# Changing a minibinder against a PqqD family protein

A phenylalanine on a pairing strand lay at the heart of this site on a PqqD family protein from Pseudomonadota. Nothing was tested at the bench: all structures and effects on binding were predictions.

Target sequence: MDSAMDWDIRPRRAPEIELREVVDGFVAYDPRRDRIHFLNPTAAFVLESCDGELRAGEIPALVAAGFGLDKPPVEDVEACLATLLREGLLVTAEGSNRR

Starting binder, 82 residues: SMSLLEKIEEFLRRLRAAGFIESKFRDGDKPNIVLIKDTEDAIEFVEELIREYEKKREKRPGDEKIEKILEVQREFLEELKQ

A model of the two together, with the target as the first chain:
Amino acid sequence: MDSAMDWDIRPRRAPEIELREVVDGFVAYDPRRDRIHFLNPTAAFVLESCDGELRAGEIPALVAAGFGLDKPPVEDVEACLATLLREGLLVTAEGSNRR
Amino acid sequence: SMSLLEKIEEFLRRLRAAGFIESKFRDGDKPNIVLIKDTEDAIEFVEELIREYEKKREKRPGDEKIEKILEVQREFLEELKQ
Repeated sequence: MDSAMDWDIRPRRAPEIELREVVDGFVAYDPRRDRIHFLNPTAAFVLESCDGELRAGEIPALVAAGFGLDKPPVEDVEACLATLLREGLLVTAEGSNRR
Repeated sequence: SMSLLEKIEEFLRRLRAAGFIESKFRDGDKPNIVLIKDTEDAIEFVEELIREYEKKREKRPGDEKIEKILEVQREFLEELKQ
């Protein structure tokens, strides 16, 4: 069983996902699967950080800065990224082509 | 009748109008991402929101913003259960 997270990936929002801004979070709609996701402020911040240019390993420090946290919340960010990737809200170019 | 997505969008517009703002990094043990596949999932989600706002009301009794938000949440819950 492979690790759930390769911190060197550069995730970005899947182009088919429709985002609807609500207060400080998002409703993300996947029209291909007819699925609705509520993203709280943390998940919304993680998703917005995924611009295809940042490595996943850079995101925990950004979250800490954005929310005024004492230390990078690596476990929370990993859980967010894993779910966003699993549900198809994020995509990468580097996924399964590694050896 | 309105689709589930349309119902959720209207609910969120009413919450915003009532002054709902959420900016915390983590809200208790709640998951950061909630999948809503159907009306039953939506009901569970709204029930959790109500429980959280009832706790806020206990800490700030008589807060008009909290009461307005709870009203919107409860009205939506009723609409989902029809």

That phenylalanine, target Phe38, formed backbone hydrogen bonds with binder Val34, while the binder's first helix lay across the target's strands. Each variant was compared with the parent sequence, meaning the best design so far.

## 1. Glu9 to Gln and Phe25 to Lys

With Glu9 to Gln and Phe25 to Lys, predicted binding was judged worse. Gln9 gave up the salt bridge to target Arg20, and Lys25 lost the loop's contact with target Phe67. Either loss could have been responsible, and neither change was kept.

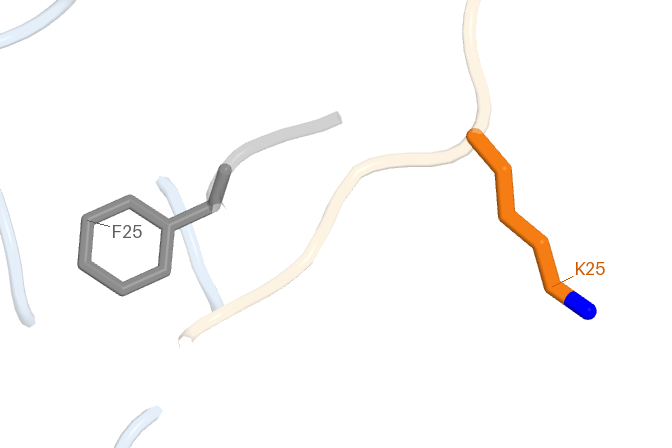
Phe25 to Lys, overlaid with the old side chain gray and the new orange; target residues, blue elsewhere, are too distant to appear. These views use one predicted model apiece and draw its polar contacts as dashes; only those that persist from model to model count as bonds in the text.

## 2. Leu12 to Met

The predicted effect of Leu12 to Met on binding was positive. This first-helix position still rested on target Val22 and Phe38, and binder Ile33 gained contact with target Cys80. Flexible methionine may have fitted the hydrophobic surface better. It entered the parent sequence.

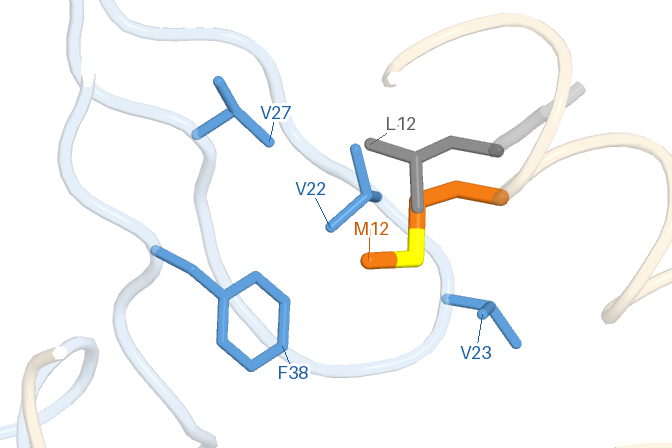
Leu12 to Met beside target Val22, Val23, Val27 and Phe38.

## 3. Ile21 to Thr and Phe25 to Leu

According to the prediction, Ile21 to Thr with Phe25 to Leu made the binder better at holding the target. Loop position 21 had no stable contact either way. In this parent's model, Phe25 covered target Thr42, Val63, Phe67, Leu69, Pro73 and Asp76; leucine retained only Thr42, Phe67 and Leu69. The contacts did not explain the gain. Both changes were carried forward.

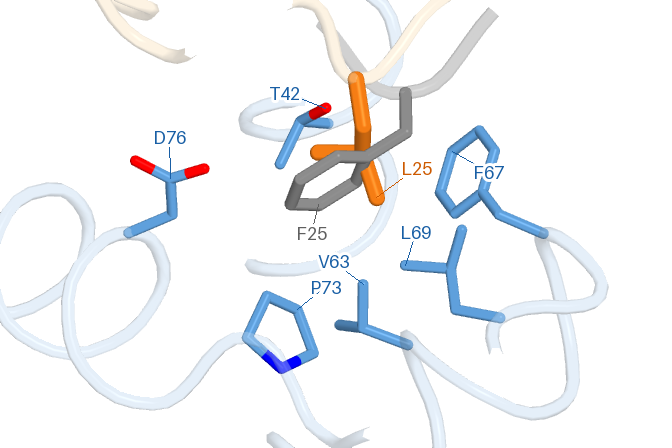
Phe25 to Leu among target Thr42, Val63, Phe67, Leu69, Pro73 and Asp76.

## 4. Glu22 to Val and Phe45 to Ile

For Glu22 to Val with Phe45 to Ile, the computed verdict was a severely impaired binder. The loop glutamate had grazed target Asp24 and Pro41, whereas valine brushed target residues 22 to 25. Ile45, in the second helix, still met target Phe38, but the binder shifted and its Met12 left that ring. Both changes were dropped.

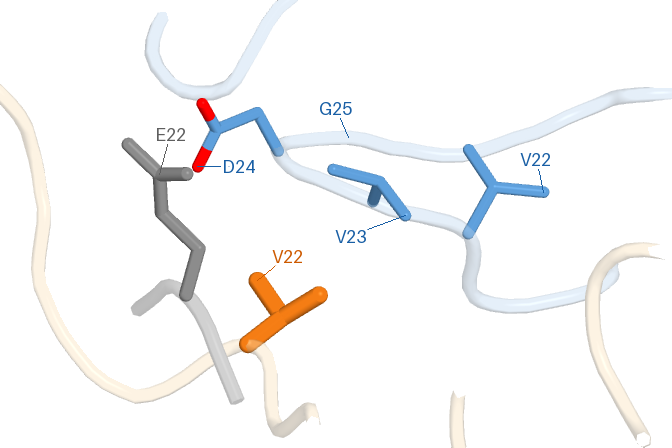
Glu22 to Val, overlaid near target Val22, Val23, Asp24 and Gly25.

## 5. Val34 to Ala

Val34 to Ala was a major setback for predicted binding. Backbone pairing with target Phe38 survived, but binder Leu25 and Asn32 lost contact with target Thr42. Valine favors strands more than alanine does, so it may have steadied the strand and adjoining loop. Valine stayed.

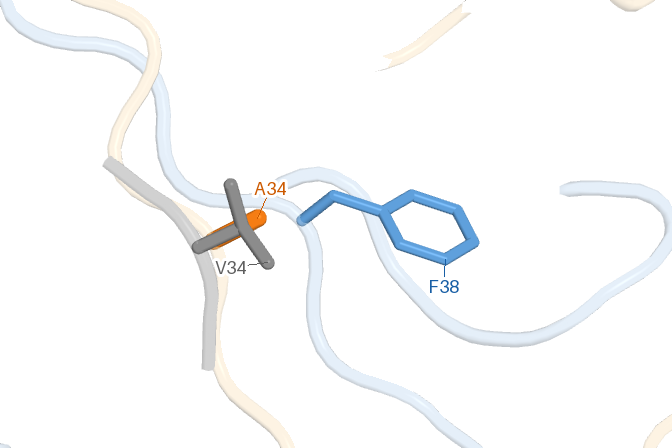
Val34 to Ala beside target Phe38.

## 6. Glu22 to Ile

When Glu22 to Ile was examined, modelled binding was greatly diminished. Isoleucine only skimmed target Val23, and binder Leu25 and Asn32 again left target Thr42. Glutamate's own contacts had been faint, suggesting that it mattered through the loop's shape. The parent sequence stood.

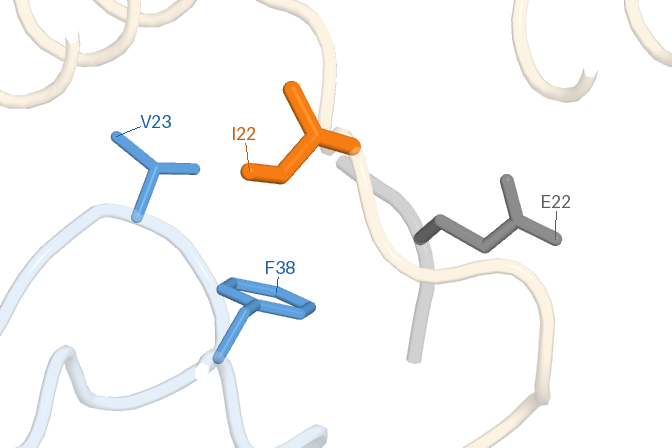
Glu22 to Ile, overlaid near target Val23 and Phe38.

## 7. Leu35 to Gly

The Leu35 to Gly variant was judged far worse in predicted binding. Leucine had lain against target Arg35 and His37; glycine hardly reached target Ile36 and His37, and the binder moved. Removing the side chain probably both sacrificed packing and loosened the strand. The change was discarded.

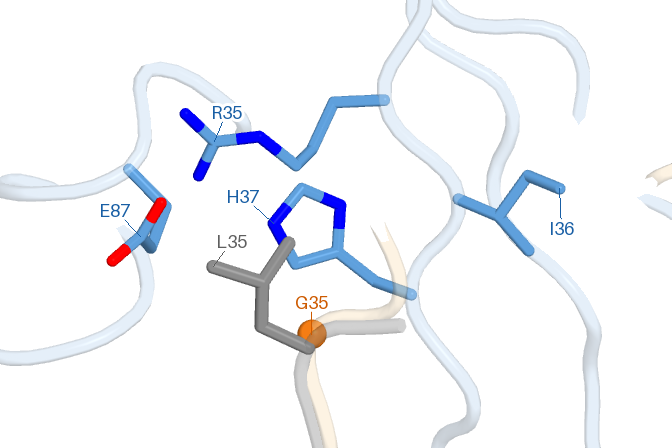
Leu35 to Gly near target Arg35, Ile36, His37 and Glu87.

## 8. Glu22 to Asp and Ser23 to Asp

The computed effect of Glu22 to Asp with Ser23 to Asp was strongly negative. Asp22 kept the faint contacts with target Asp24 and Pro41, but Asp23 lost serine's hydrogen bond to Asp24. Extra negative charge beside that acidic target residue may have hurt, although the changes were not separated. Neither was retained.

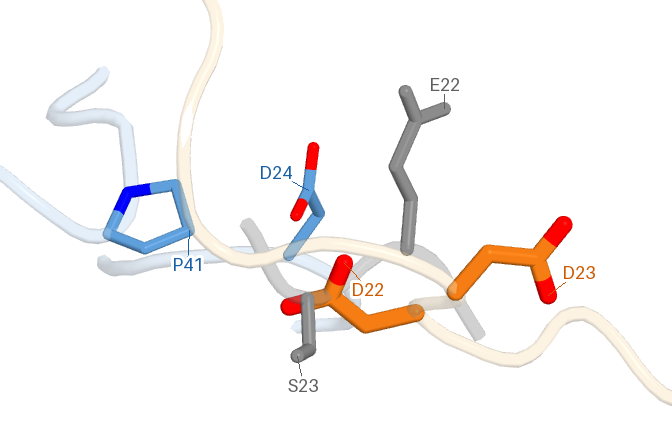
Glu22 to Asp and Ser23 to Asp, overlaid near target Asp24 and Pro41.

## 9. Met12 to Phe

Met12 to Phe was predicted to make the binder better at holding the target. The ring kept target Val22 and Phe38 and also reached Val27, plausibly filling this hydrophobic patch more completely than leucine or methionine. Phe12 joined the parent sequence.

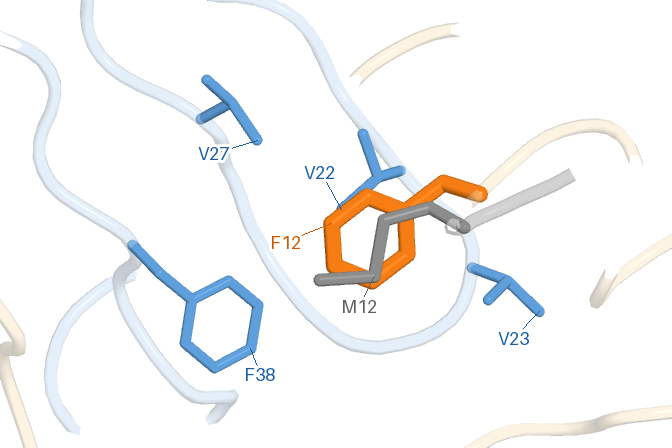
Met12 to Phe beside target Val22, Val23, Val27 and Phe38.

## 10. Leu25 to Phe and Arg26 to Lys

For Leu25 to Phe with Arg26 to Lys, the predicted verdict was an improved binder. The restored ring regained target Val63, Pro73 and Asp76, while Lys26 gave up arginine's salt bridge to Asp76. Broader packing may have outweighed that loss, but variant 3 had improved while removing the ring, so the credit remained uncertain. Both changes were kept.

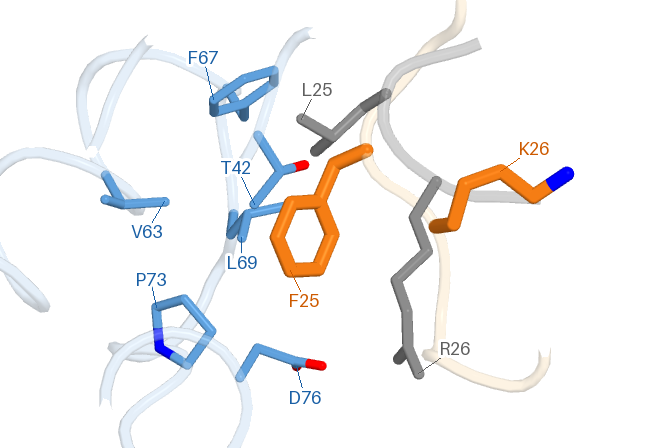
Leu25 to Phe and Arg26 to Lys by target Thr42, Val63, Phe67, Leu69, Pro73 and Asp76.

## 11. Phe25 to Glu and Asn32 to Lys

Phe25 to Glu with Asn32 to Lys was a setback for predicted binding. Glutamate, poorly suited to a largely nonpolar pocket, held none of the ring's contacts. Lys32, just before the strand, kept backbone pairing with target Asn40 but lost target Thr42 and Cys80. Both changes were set aside.

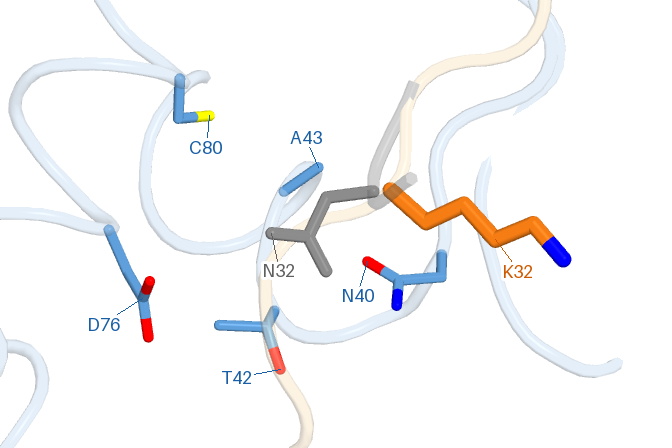
Asn32 to Lys near target Asn40, Thr42, Ala43, Asp76 and Cys80.

## 12. Leu35 to Asp

With Leu35 to Asp, computed binding was sharply diminished. Aspartate formed a salt bridge with target Arg35 and still touched His37, but it approached the like-charged target Glu87, and the binder shifted. Together with the glycine result, this suggested a need for nonpolar bulk. Leucine remained.

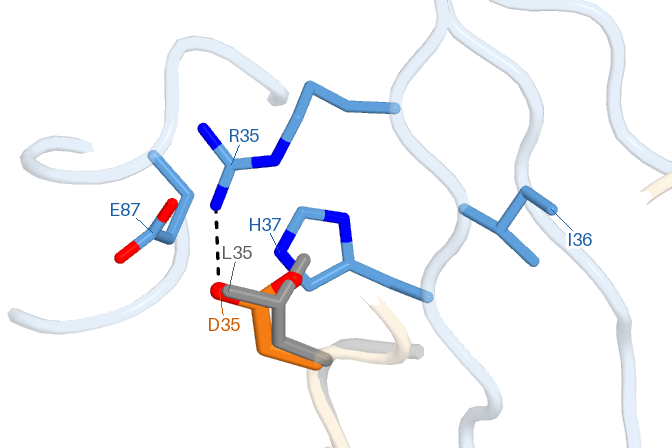
Leu35 to Asp near target Arg35, Ile36, His37 and Glu87.

## 13. Val34 to Pro

The Val34 to Pro variant was judged far worse in modelled binding. Packing and a backbone hydrogen bond with target Phe38 persisted, but binder Glu22 and Ser23 left target Pro41. Proline lacks an amide hydrogen and, like alanine, probably supported the strand less well than valine. It was not kept.

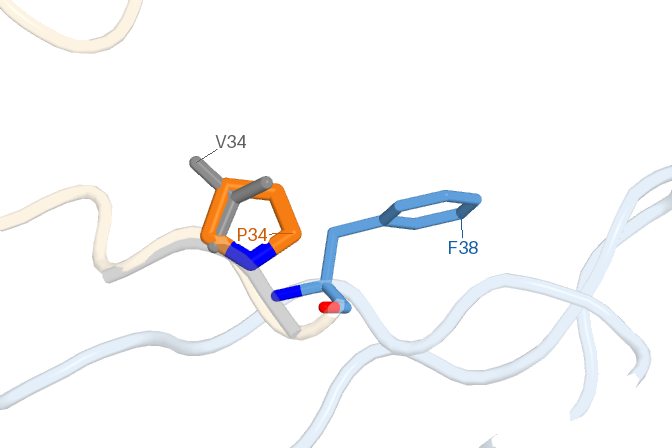
Val34 to Pro beside target Phe38.

## 14. Phe25 to Val

The predicted effect of Phe25 to Val was negative. Valine lost the whole pocket around target Phe67 and only brushed target Asp24. This single change suggested that the position needed reach as well as hydrophobicity, since leucine had managed to contact the pocket. Phenylalanine stayed.

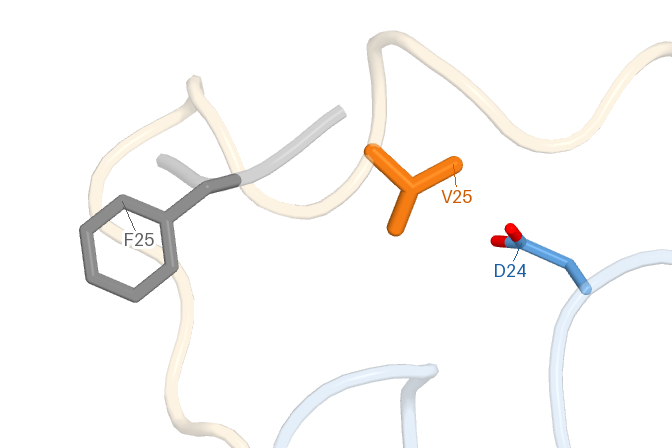
Phe25 to Val, overlaid near target Asp24.

## 15. Ile33 to Phe and Ile36 to Val

According to the prediction, Ile33 to Phe with Ile36 to Val made the binder much worse at holding the target. On the strand, Phe33 kept target Leu39, Ala43, Cys80, Thr83 and Leu84 but lost His37. Val36 preserved backbone pairing with target Ile36, while its side chain switched to target Phe38. The ring may have been too bulky, but neither change was isolated or kept.

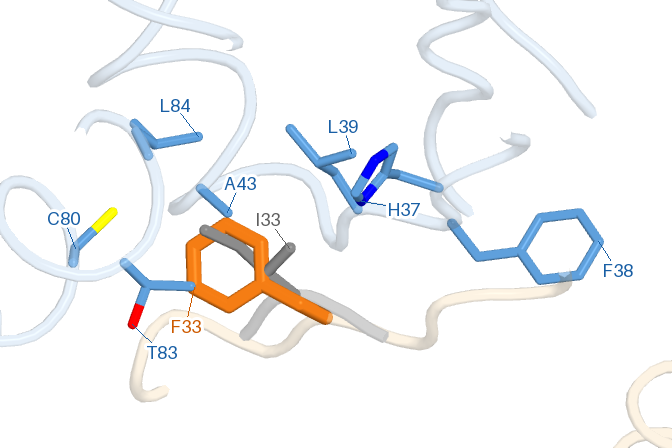
Ile33 to Phe among target His37, Phe38, Leu39, Ala43, Cys80, Thr83 and Leu84.

## 16. Ile8 to Arg and Glu9 to Gln

For Ile8 to Arg with Glu9 to Gln, the computed verdict was a greatly impaired binder. These helix positions had packed against target Ile36 and formed the salt bridge to target Arg20, respectively. The variant could not be placed reliably, so its contacts were unknown. Arginine facing a nonpolar surface and the loss of the acid were both plausible causes. Neither change was kept.

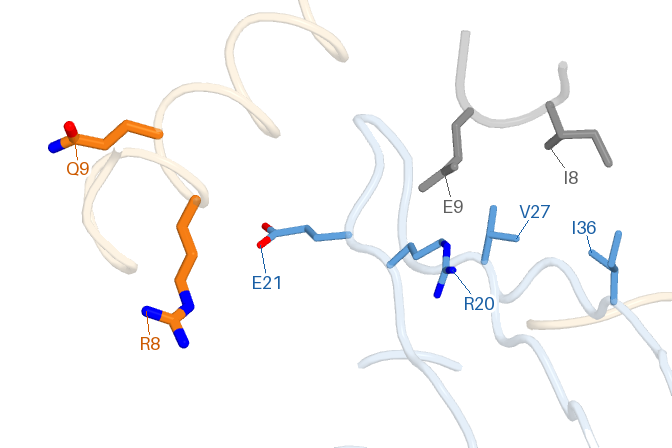
Ile8 to Arg and Glu9 to Gln, laid onto the parent's pose near target Arg20, Glu21, Val27 and Ile36.

## What this target wants from a binder

The best design was variant 10: SMSLLEKIEEFFRRLRAAGFTESKFKDGDKPNIVLIKDTEDAIEFVEELIREYEKKREKRPGDEKIEKILEVQREFLEELKQ

It differed from the start by Leu12 to Phe, Ile21 to Thr and Arg26 to Lys. Its predicted binding was far better, and its interface was modelled confidently.

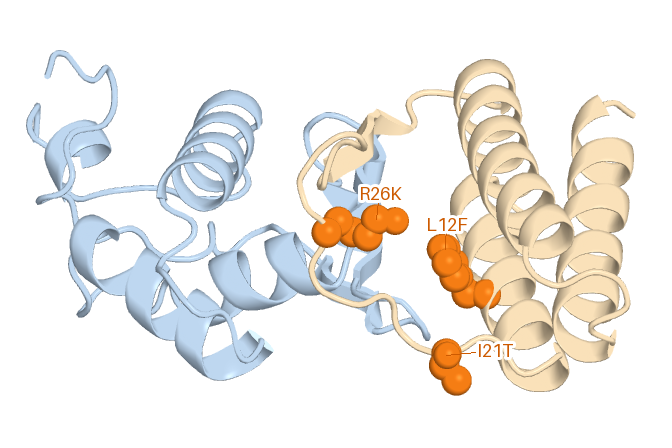
The final complex, with the target pale blue, the binder pale orange and changed side chains as orange spheres.

The predictions favored backbone pairing between binder residues 32, 34 and 36 and target Asn40, Phe38 and Ile36. Along that strand, they preferred valine at 34 and leucine at 35, against target Arg35 and His37. Binder Ile33 occupied the hydrophobic hollow around target Leu39 and Leu84.

On the binder's first helix, they favored phenylalanine at 12, over target Val22, Val27 and Phe38. Nonpolar Ile8 and acidic Glu9, facing target Arg20, appeared worth keeping, though neither was changed alone. In the loop, they favored retaining Glu22 and having a large hydrophobic residue at 25 to reach target Phe67 and Leu69.

They disfavored alanine or proline at 34, glycine or aspartate at 35, isoleucine at 22 and valine at 25. Charges at 8, 23, 25 and 32 also fared poorly, though always alongside another change.